Nanobody mutants against an archaeal lipoate–protein ligase family protein

Target: MEARSGSSEEGSLKETVYKVEGGKTIRPRLWVEGDRIRKVEIYGDFFMYPEEAVFDLECALTGTLTGEVGRRVEAFFSERGDVKIMGANPADFTRAILKAIGEKSG

Starting nanobody (numbered sequentially, like the target): EVQLVESGGGLVQAGGSLRLSCVASGIISKYAVMAWYRQPPGNERDWVATIAPSATNYADSVKGRFTVSRDNAKNTLYLQMNSLEPEDTATYYCWDIRRDIWGQGTLVTVSS

In silico complex, binder last:
């Protein structure tokens, strides 16, 4: 079994541009080590208020298993009913992130 | 130029507590996402905790025992470690994620 972390030192950057139908774009940048997200940055031309909420979402996703992304994103927005989004829906963030990981998820 | 300096490490018996500090030499944005990582002897660096403006997140192995917090007036990040176990033995590092700045680390040794 050679499920060695092929990118052992710093993880590899995974990123994509995800276009929301009828909306804006989400541009996640992820550094994944093994099956765990080490670092995530979320860009795009969507609107999210309060402005710090996107950083709180990045925090919620840091250090989590790639298989748990959907649950973590849903939990974040469920717990943060104060967060307003325009140009995207919560599920679009999950899709964008999984798309970036799935580019070469391994 | 922001620099991060960790302190508070040392030798402690199992079951004990330590509070680590990470002092920044300059202003840290109120929007900063900061983290604690640790590297056990002979092992890879592991994520411990992350803090953002209104959120914290913890590795399963430390939930309920460790608490990350910050004092913006002092440009300082804290890690309160309770109920320490020998497996918590590691060098602990503070990280400013977006600036990609790491501290030099502080060693924590937990003895039985």

All structures are models, and each verdict on whether a mutation strengthens, weakens or maintains binding comes from computation, not measurement.

Mutant 1. With V33F, in CDR1, computed binding goes down sharply from the starting design. The binder's valine rests against F55 on a target helix, whereas the phenylalanine mutant has no reliable modelled pose. The ring is probably too large for the space. The starting design remains the running best.

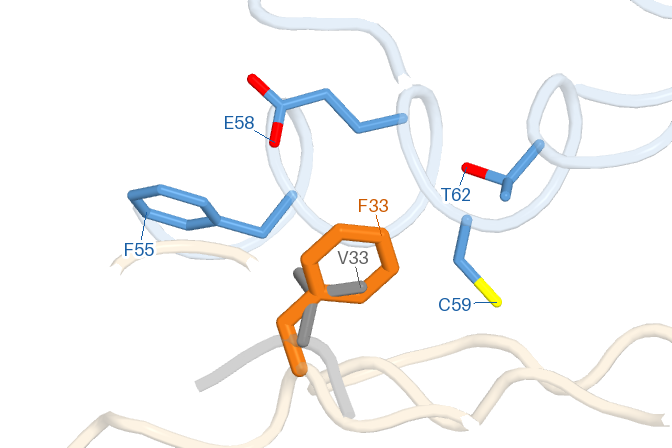
V33F overlaid on the earlier pose, with the old side chain gray, the new one orange and target F55, E58, C59 and T62 blue. The close-ups each come from a single predicted structure, whose polar contacts are dashed; the description keeps to bonds found in a majority of the models.

Mutant 2. I51F, in CDR2, sends computed binding down. Both side chains only graze target C59. Elsewhere, binder A55 gains a backbone hydrogen bond to target D56 and binder W102 meets target A3, so the contacts do not explain the decline. The mutation is dropped.

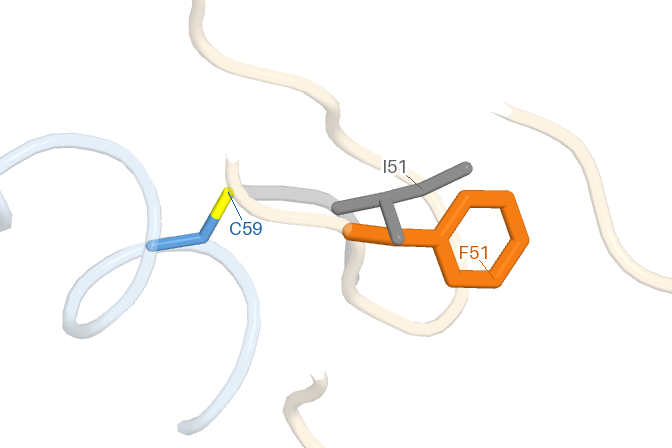
I51F beside target C59.

Mutant 3. Combining V33L with A55K, in CDR2, takes computed binding far down. The original small side chains lie against one target helix, the valine on F55 and the alanine on D56 and C59. No dependable pose emerges. Either enlargement could crowd the helix, and neither is kept.

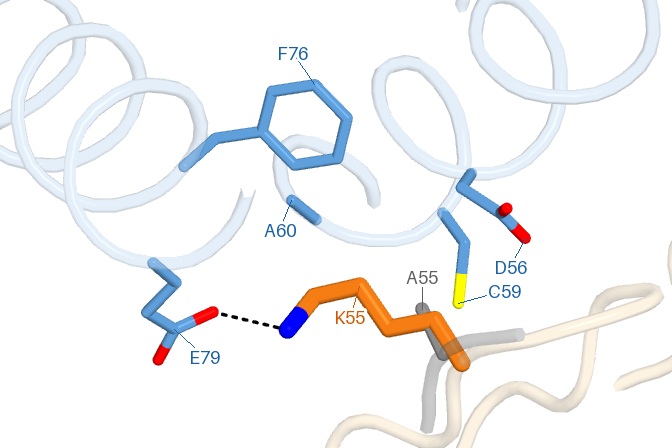
A55K with target D56, C59, A60, F76 and E79.

Mutant 4. For Y31K in CDR1 with R98Y in CDR3, computed binding goes down steeply. Binder Y31 lies across target E51, E52 and F55 and hydrogen-bonds to E51. Binder R98 forms a salt bridge with target E58, hydrogen-bonds to Y43 and touches F55. The mutant cannot be placed with confidence, and the loss cannot be assigned to one mutation. Both are discarded.

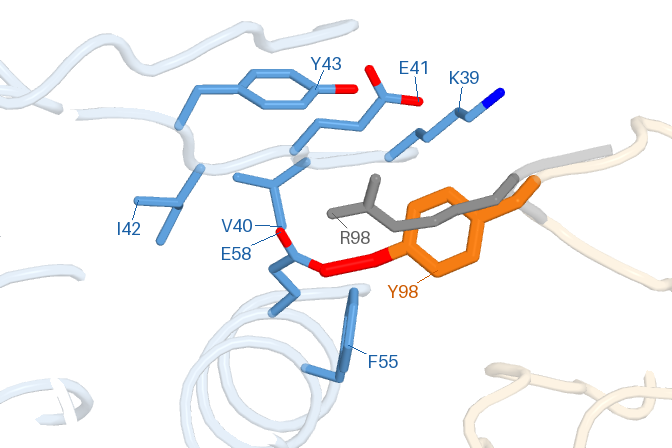
R98Y with target K39, E41, Y43, F55 and E58.

Mutant 5. With I97F, in CDR3, computed binding goes up sharply. Like isoleucine, phenylalanine leans on K39 of a target strand and holds it through a backbone hydrogen bond. New contacts appear elsewhere: binder Y37 meets target R38, binder T50 meets target T62, and binder D100 forms a salt bridge with target K39. The larger nonpolar side chain may suit the lysine's hydrocarbon stem and settle the surrounding interface. This mutant becomes the running best.

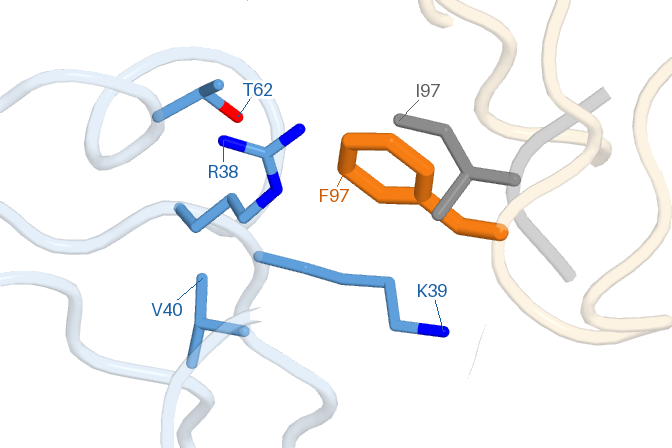
I97F with target R38, K39, V40 and T62.

Mutant 6. F97H brings computed binding far below the running best. Histidine preserves the contacts with target K39, touches E58 and adds a hydrogen bond to the V40 backbone. However, binder Y37 and T50 lose their packing on target R38 and T62. A smaller, polar ring seems to support the wider interface less well, so F97 stays.

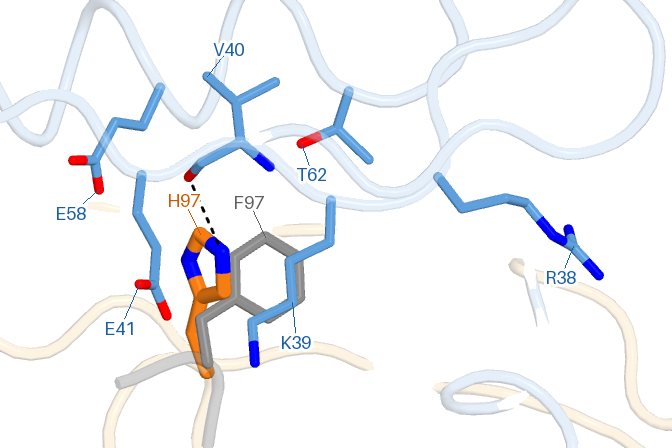
F97H with target R38, K39, V40, E58 and T62.

Mutant 7. When Y31F and R98P are made together, computed binding goes down heavily. In the running best, binder Y31 covers target E51, E52 and F55, while binder R98 packs against target E41, Y43 and F55, hydrogen-bonds to Y43 and the I42 backbone, and pairs with E58. The mutant has no trustworthy pose. Proline cannot supply those polar bonds and restricts the loop, making it the likelier cause, though it is not tested alone. The pair is rejected.

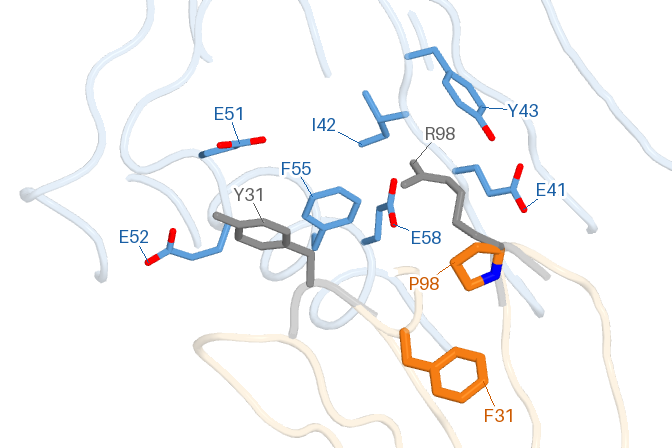
R98P and Y31F overlaid on the earlier pose, with target I42, Y43, E51, E52, F55 and E58.

Mutant 8. Computed binding goes down with Y31I. Isoleucine still reaches target F55 but leaves E51 and E52, suggesting that a branched side chain cannot cover the surface a flat ring does. Binder R98 also loses its bond to the target I42 backbone, and binder D100 comes near the like-charged target E9. The running best is unchanged.

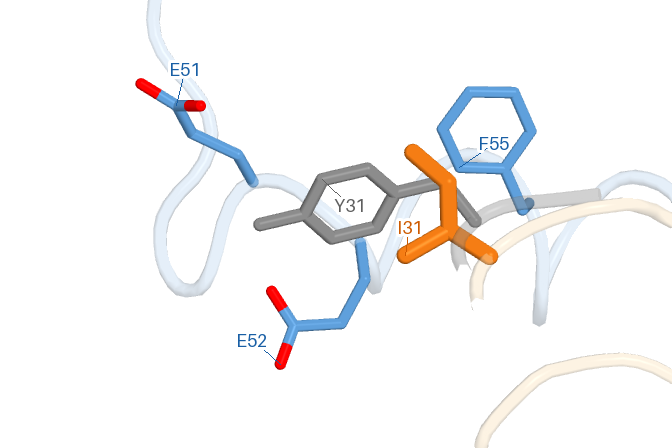
Y31I with target E51, E52 and F55.

Mutant 9. F97N moves computed binding down. Asparagine retains the backbone bond to target K39 and adds a hydrogen bond to E58, but no longer packs on the lysine. Binder T50 parts from target T62, and binder R98 loses its hydrogen bond to target Y43. As with histidine, a new polar bond apparently fails to replace the nonpolar ring. F97 is retained.

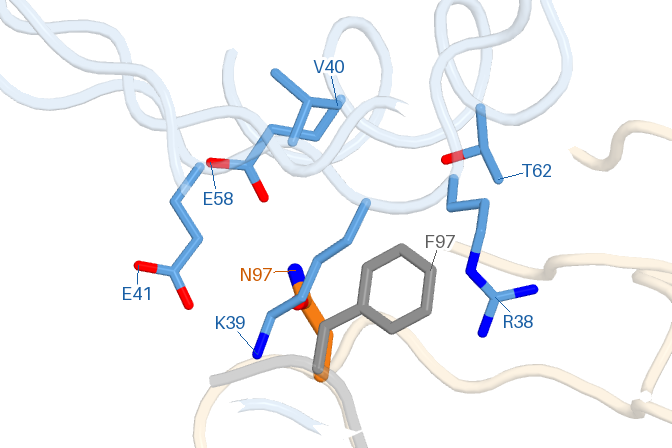
F97N with target K39, V40, E58 and T62.

Mutant 10. With D100E, in CDR3, computed binding goes down. The longer acid keeps the salt bridge to target K39 and touches S7, but also approaches E41, where repulsion may offset the attraction. Binder R98 loses its bond to the target I42 backbone as well. The mutation is not adopted.

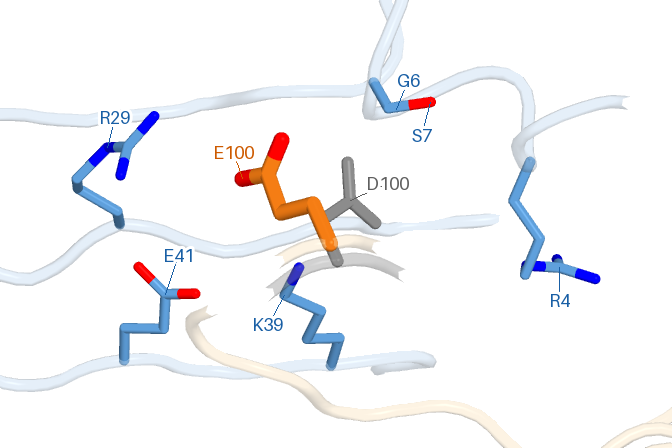
D100E with target S7, K39 and E41.

Mutant 11. A55R drives computed binding far down. Alanine sits against target D56 and C59, whereas arginine gives up both to pack on E79 and form a salt bridge with it. Binder V33 gains contact with target C59, but binder R98 loses its hydrogen bond to target Y43. The long side chain probably cannot fit where the methyl group does, and the new ion pair does not compensate. A55 stays.

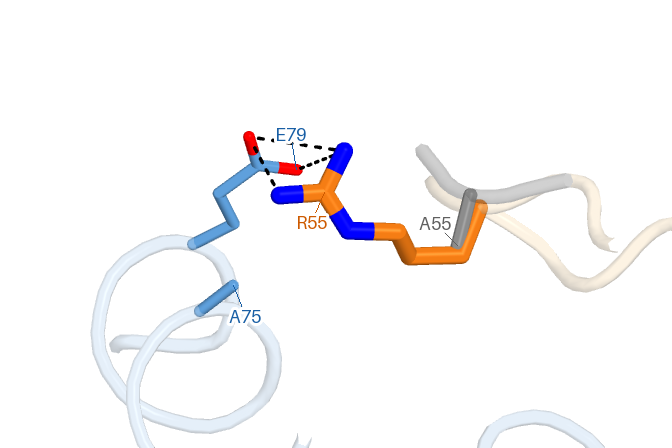
A55R with target A75 and E79, the old binder overlaid on the new pose.

Mutant 12. Pairing Y31F with D100N sends computed binding up. Phenylalanine covers target E51, E52 and F55 just as tyrosine does. Asparagine trades the salt bridge with target K39 for hydrogen bonds to K39 and E10, and a neutral amide may be better suited to these acidic surroundings. Binder V33, R45 and W95 gain packing on target C59, E9 and E10, respectively. Binder R45 no longer lies unfavorably near the like charge of target R38, while binder A52 loses contact with target D56. Neither mutation can be credited alone, and both join F97 in the new running best.

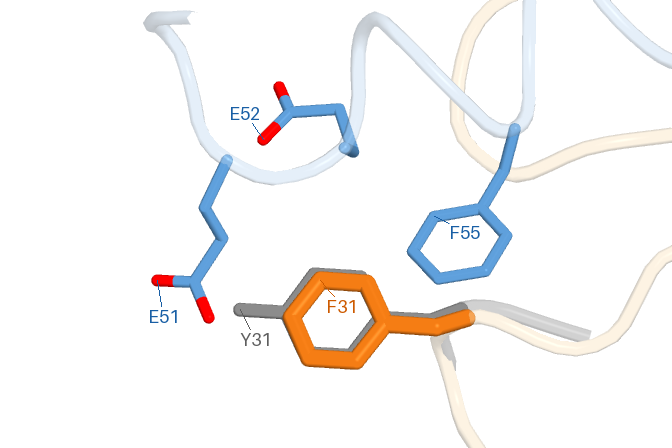
Y31F with target E51, E52 and F55.

Mutant 13. With F31V, computed binding goes down steeply from the new running best. Valine, like isoleucine earlier, touches target F55 but misses E51 and E52. Binder A52 regains target D56, but binder V33 loses target C59, and binder Y37 and R45 lose their packing and backbone bond, respectively, to target R38. The ring at position 31 may therefore help seat the whole nanobody, and it is kept.

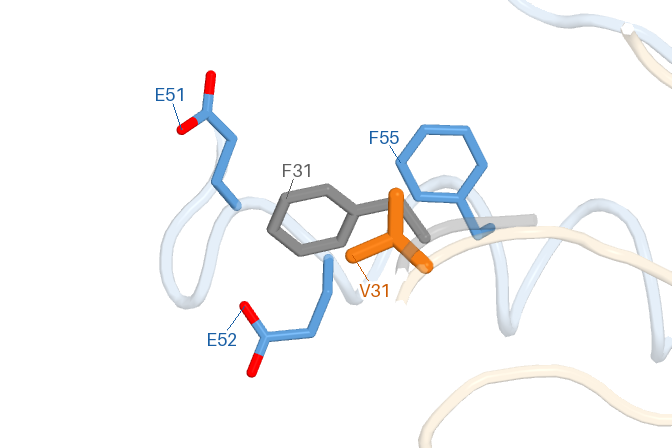
F31V with target E51, E52 and F55.

Mutant 14. S54H, in CDR2, together with R98N takes computed binding far down. The binder's serine makes a backbone hydrogen bond to target D56, and its arginine spans target E41, I42, Y43, F55 and E58. No convincing pose results. Asparagine lacks the arginine's reach and charge, and histidine could also crowd the helix. Neither is carried forward.

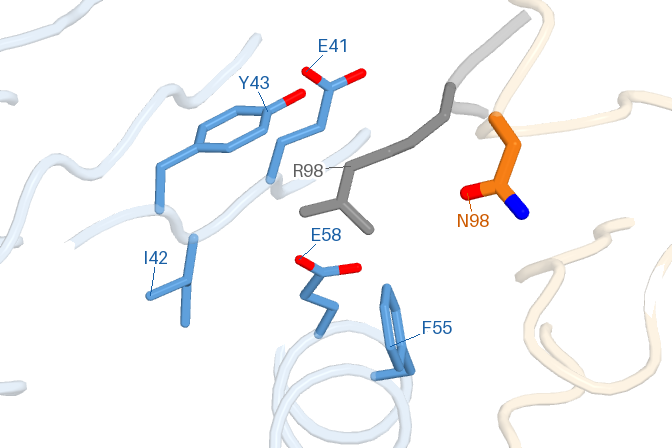
R98N overlaid on the earlier pose, with target E41, I42, Y43, F55 and E58.

Mutant 15. Computed binding goes down sharply for A52E, in CDR2, with R98E. The alanine normally rests on target C59 and the arginine pairs with target E58. The mutant's placement is uncertain, but both mutations bring negative charge toward an acidic helix, so repulsion from either is plausible. Both are set aside.

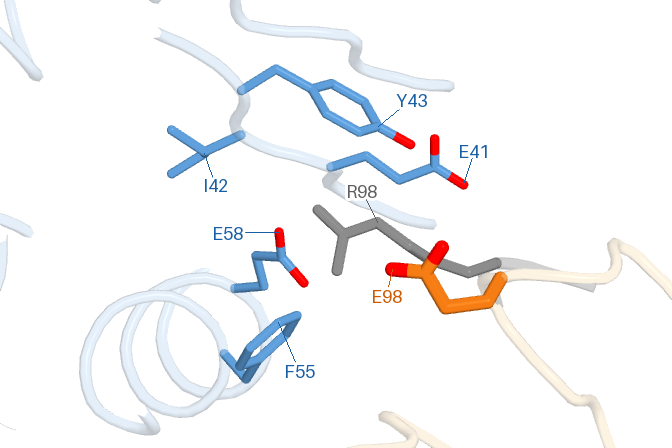
R98E overlaid on the earlier pose, with target E41, I42, Y43, F55 and E58.

Mutant 16. N100F sends computed binding a long way down. Asparagine hydrogen-bonds to target E10 and K39, which a phenyl ring cannot do, and the mutant yields no reliable pose. A bulky nonpolar group seems ill suited to this charged spot. N100 remains.

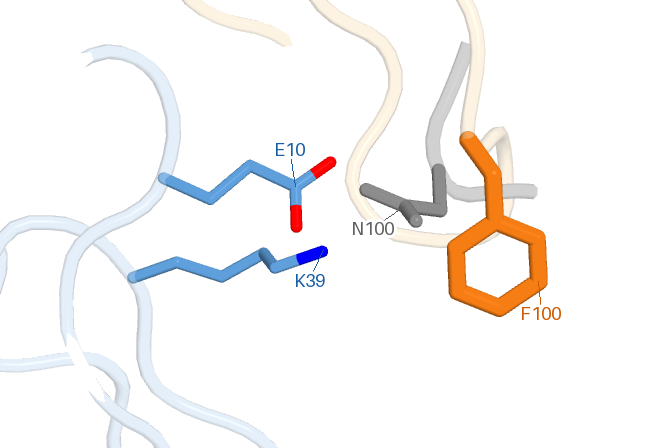
N100F overlaid on the earlier pose, with target E10 and K39.

Mutant 17. With V33Q and the CDR2 mutation P53L, computed binding goes down heavily. The valine lies on target F55 and C59, and the proline on E52 and F55. The model settles on no clear pose. Glutamine puts a longer polar group on a nonpolar patch, and leucine removes proline's constraint on the loop, so either could be responsible. The running best stands.

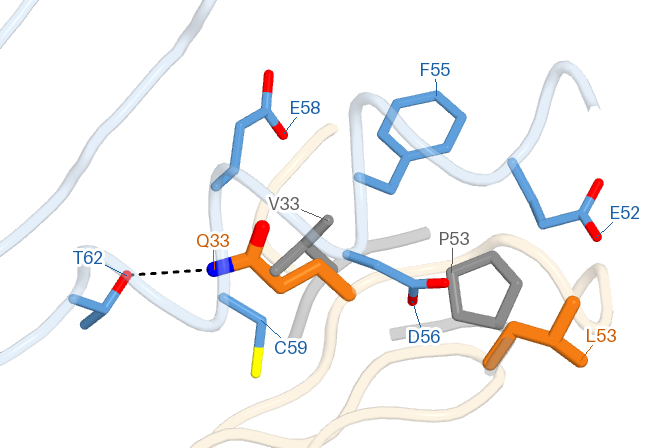
V33Q and P53L with target E52, F55, D56 and C59.

Mutant 18. F31N with V33I takes computed binding far down. Both original residues contact target F55, with the phenylalanine also covering E51 and E52 and the valine C59. The mutant has no dependable pose. Losing the ring is costly in the single mutants, although isoleucine's extra bulk may contribute. Neither mutation is kept.

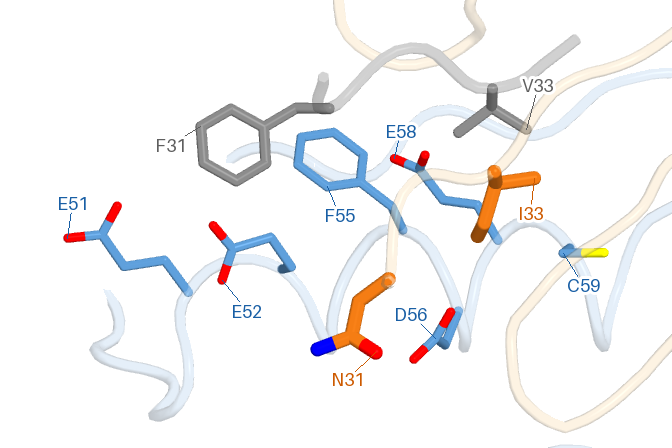
V33I and F31N with target E51, E52, F55 and C59.

The best design overall is mutant 12, which carries Y31F, I97F and D100N and has a confidently modelled interface, with computed binding far above the start.

Final nanobody: EVQLVESGGGLVQAGGSLRLSCVASGIISKFAVMAWYRQPPGNERDWVATIAPSATNYADSVKGRFTVSRDNAKNTLYLQMNSLEPEDTATYYCWDFRRNIWGQGTLVTVSS

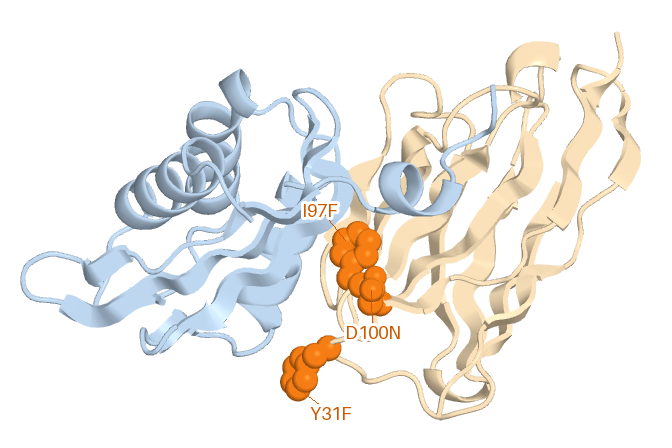
The final complex, with the target pale blue, the binder pale orange and side chains that differ from the start as orange spheres.

Along the target helix bearing F55 and C59, the predictions favor an aromatic ring at binder position 31 and small side chains at 33 and 55. Binder A52, P53, S54 and N57 complete this contact, though none is varied alone. On the neighboring target strand, they favor phenylalanine at binder position 97 against K39, with binder Y37, R45 and W95 engaging R38. Binder position 100 appears to suit a short polar residue, with asparagine linking target E10 and K39 in the best design. Binder R98 bridges the strand and helix through target I42, Y43 and E58 and looks worth preserving, although every failed replacement comes with a second mutation.

The predictions disfavor bulk at binder positions 33, 51 and 55, small branched residues at 31, polar residues at 97, and a longer acid or a phenyl ring at 100. A new hydrogen bond or salt bridge is not expected to help when it comes at the cost of existing packing.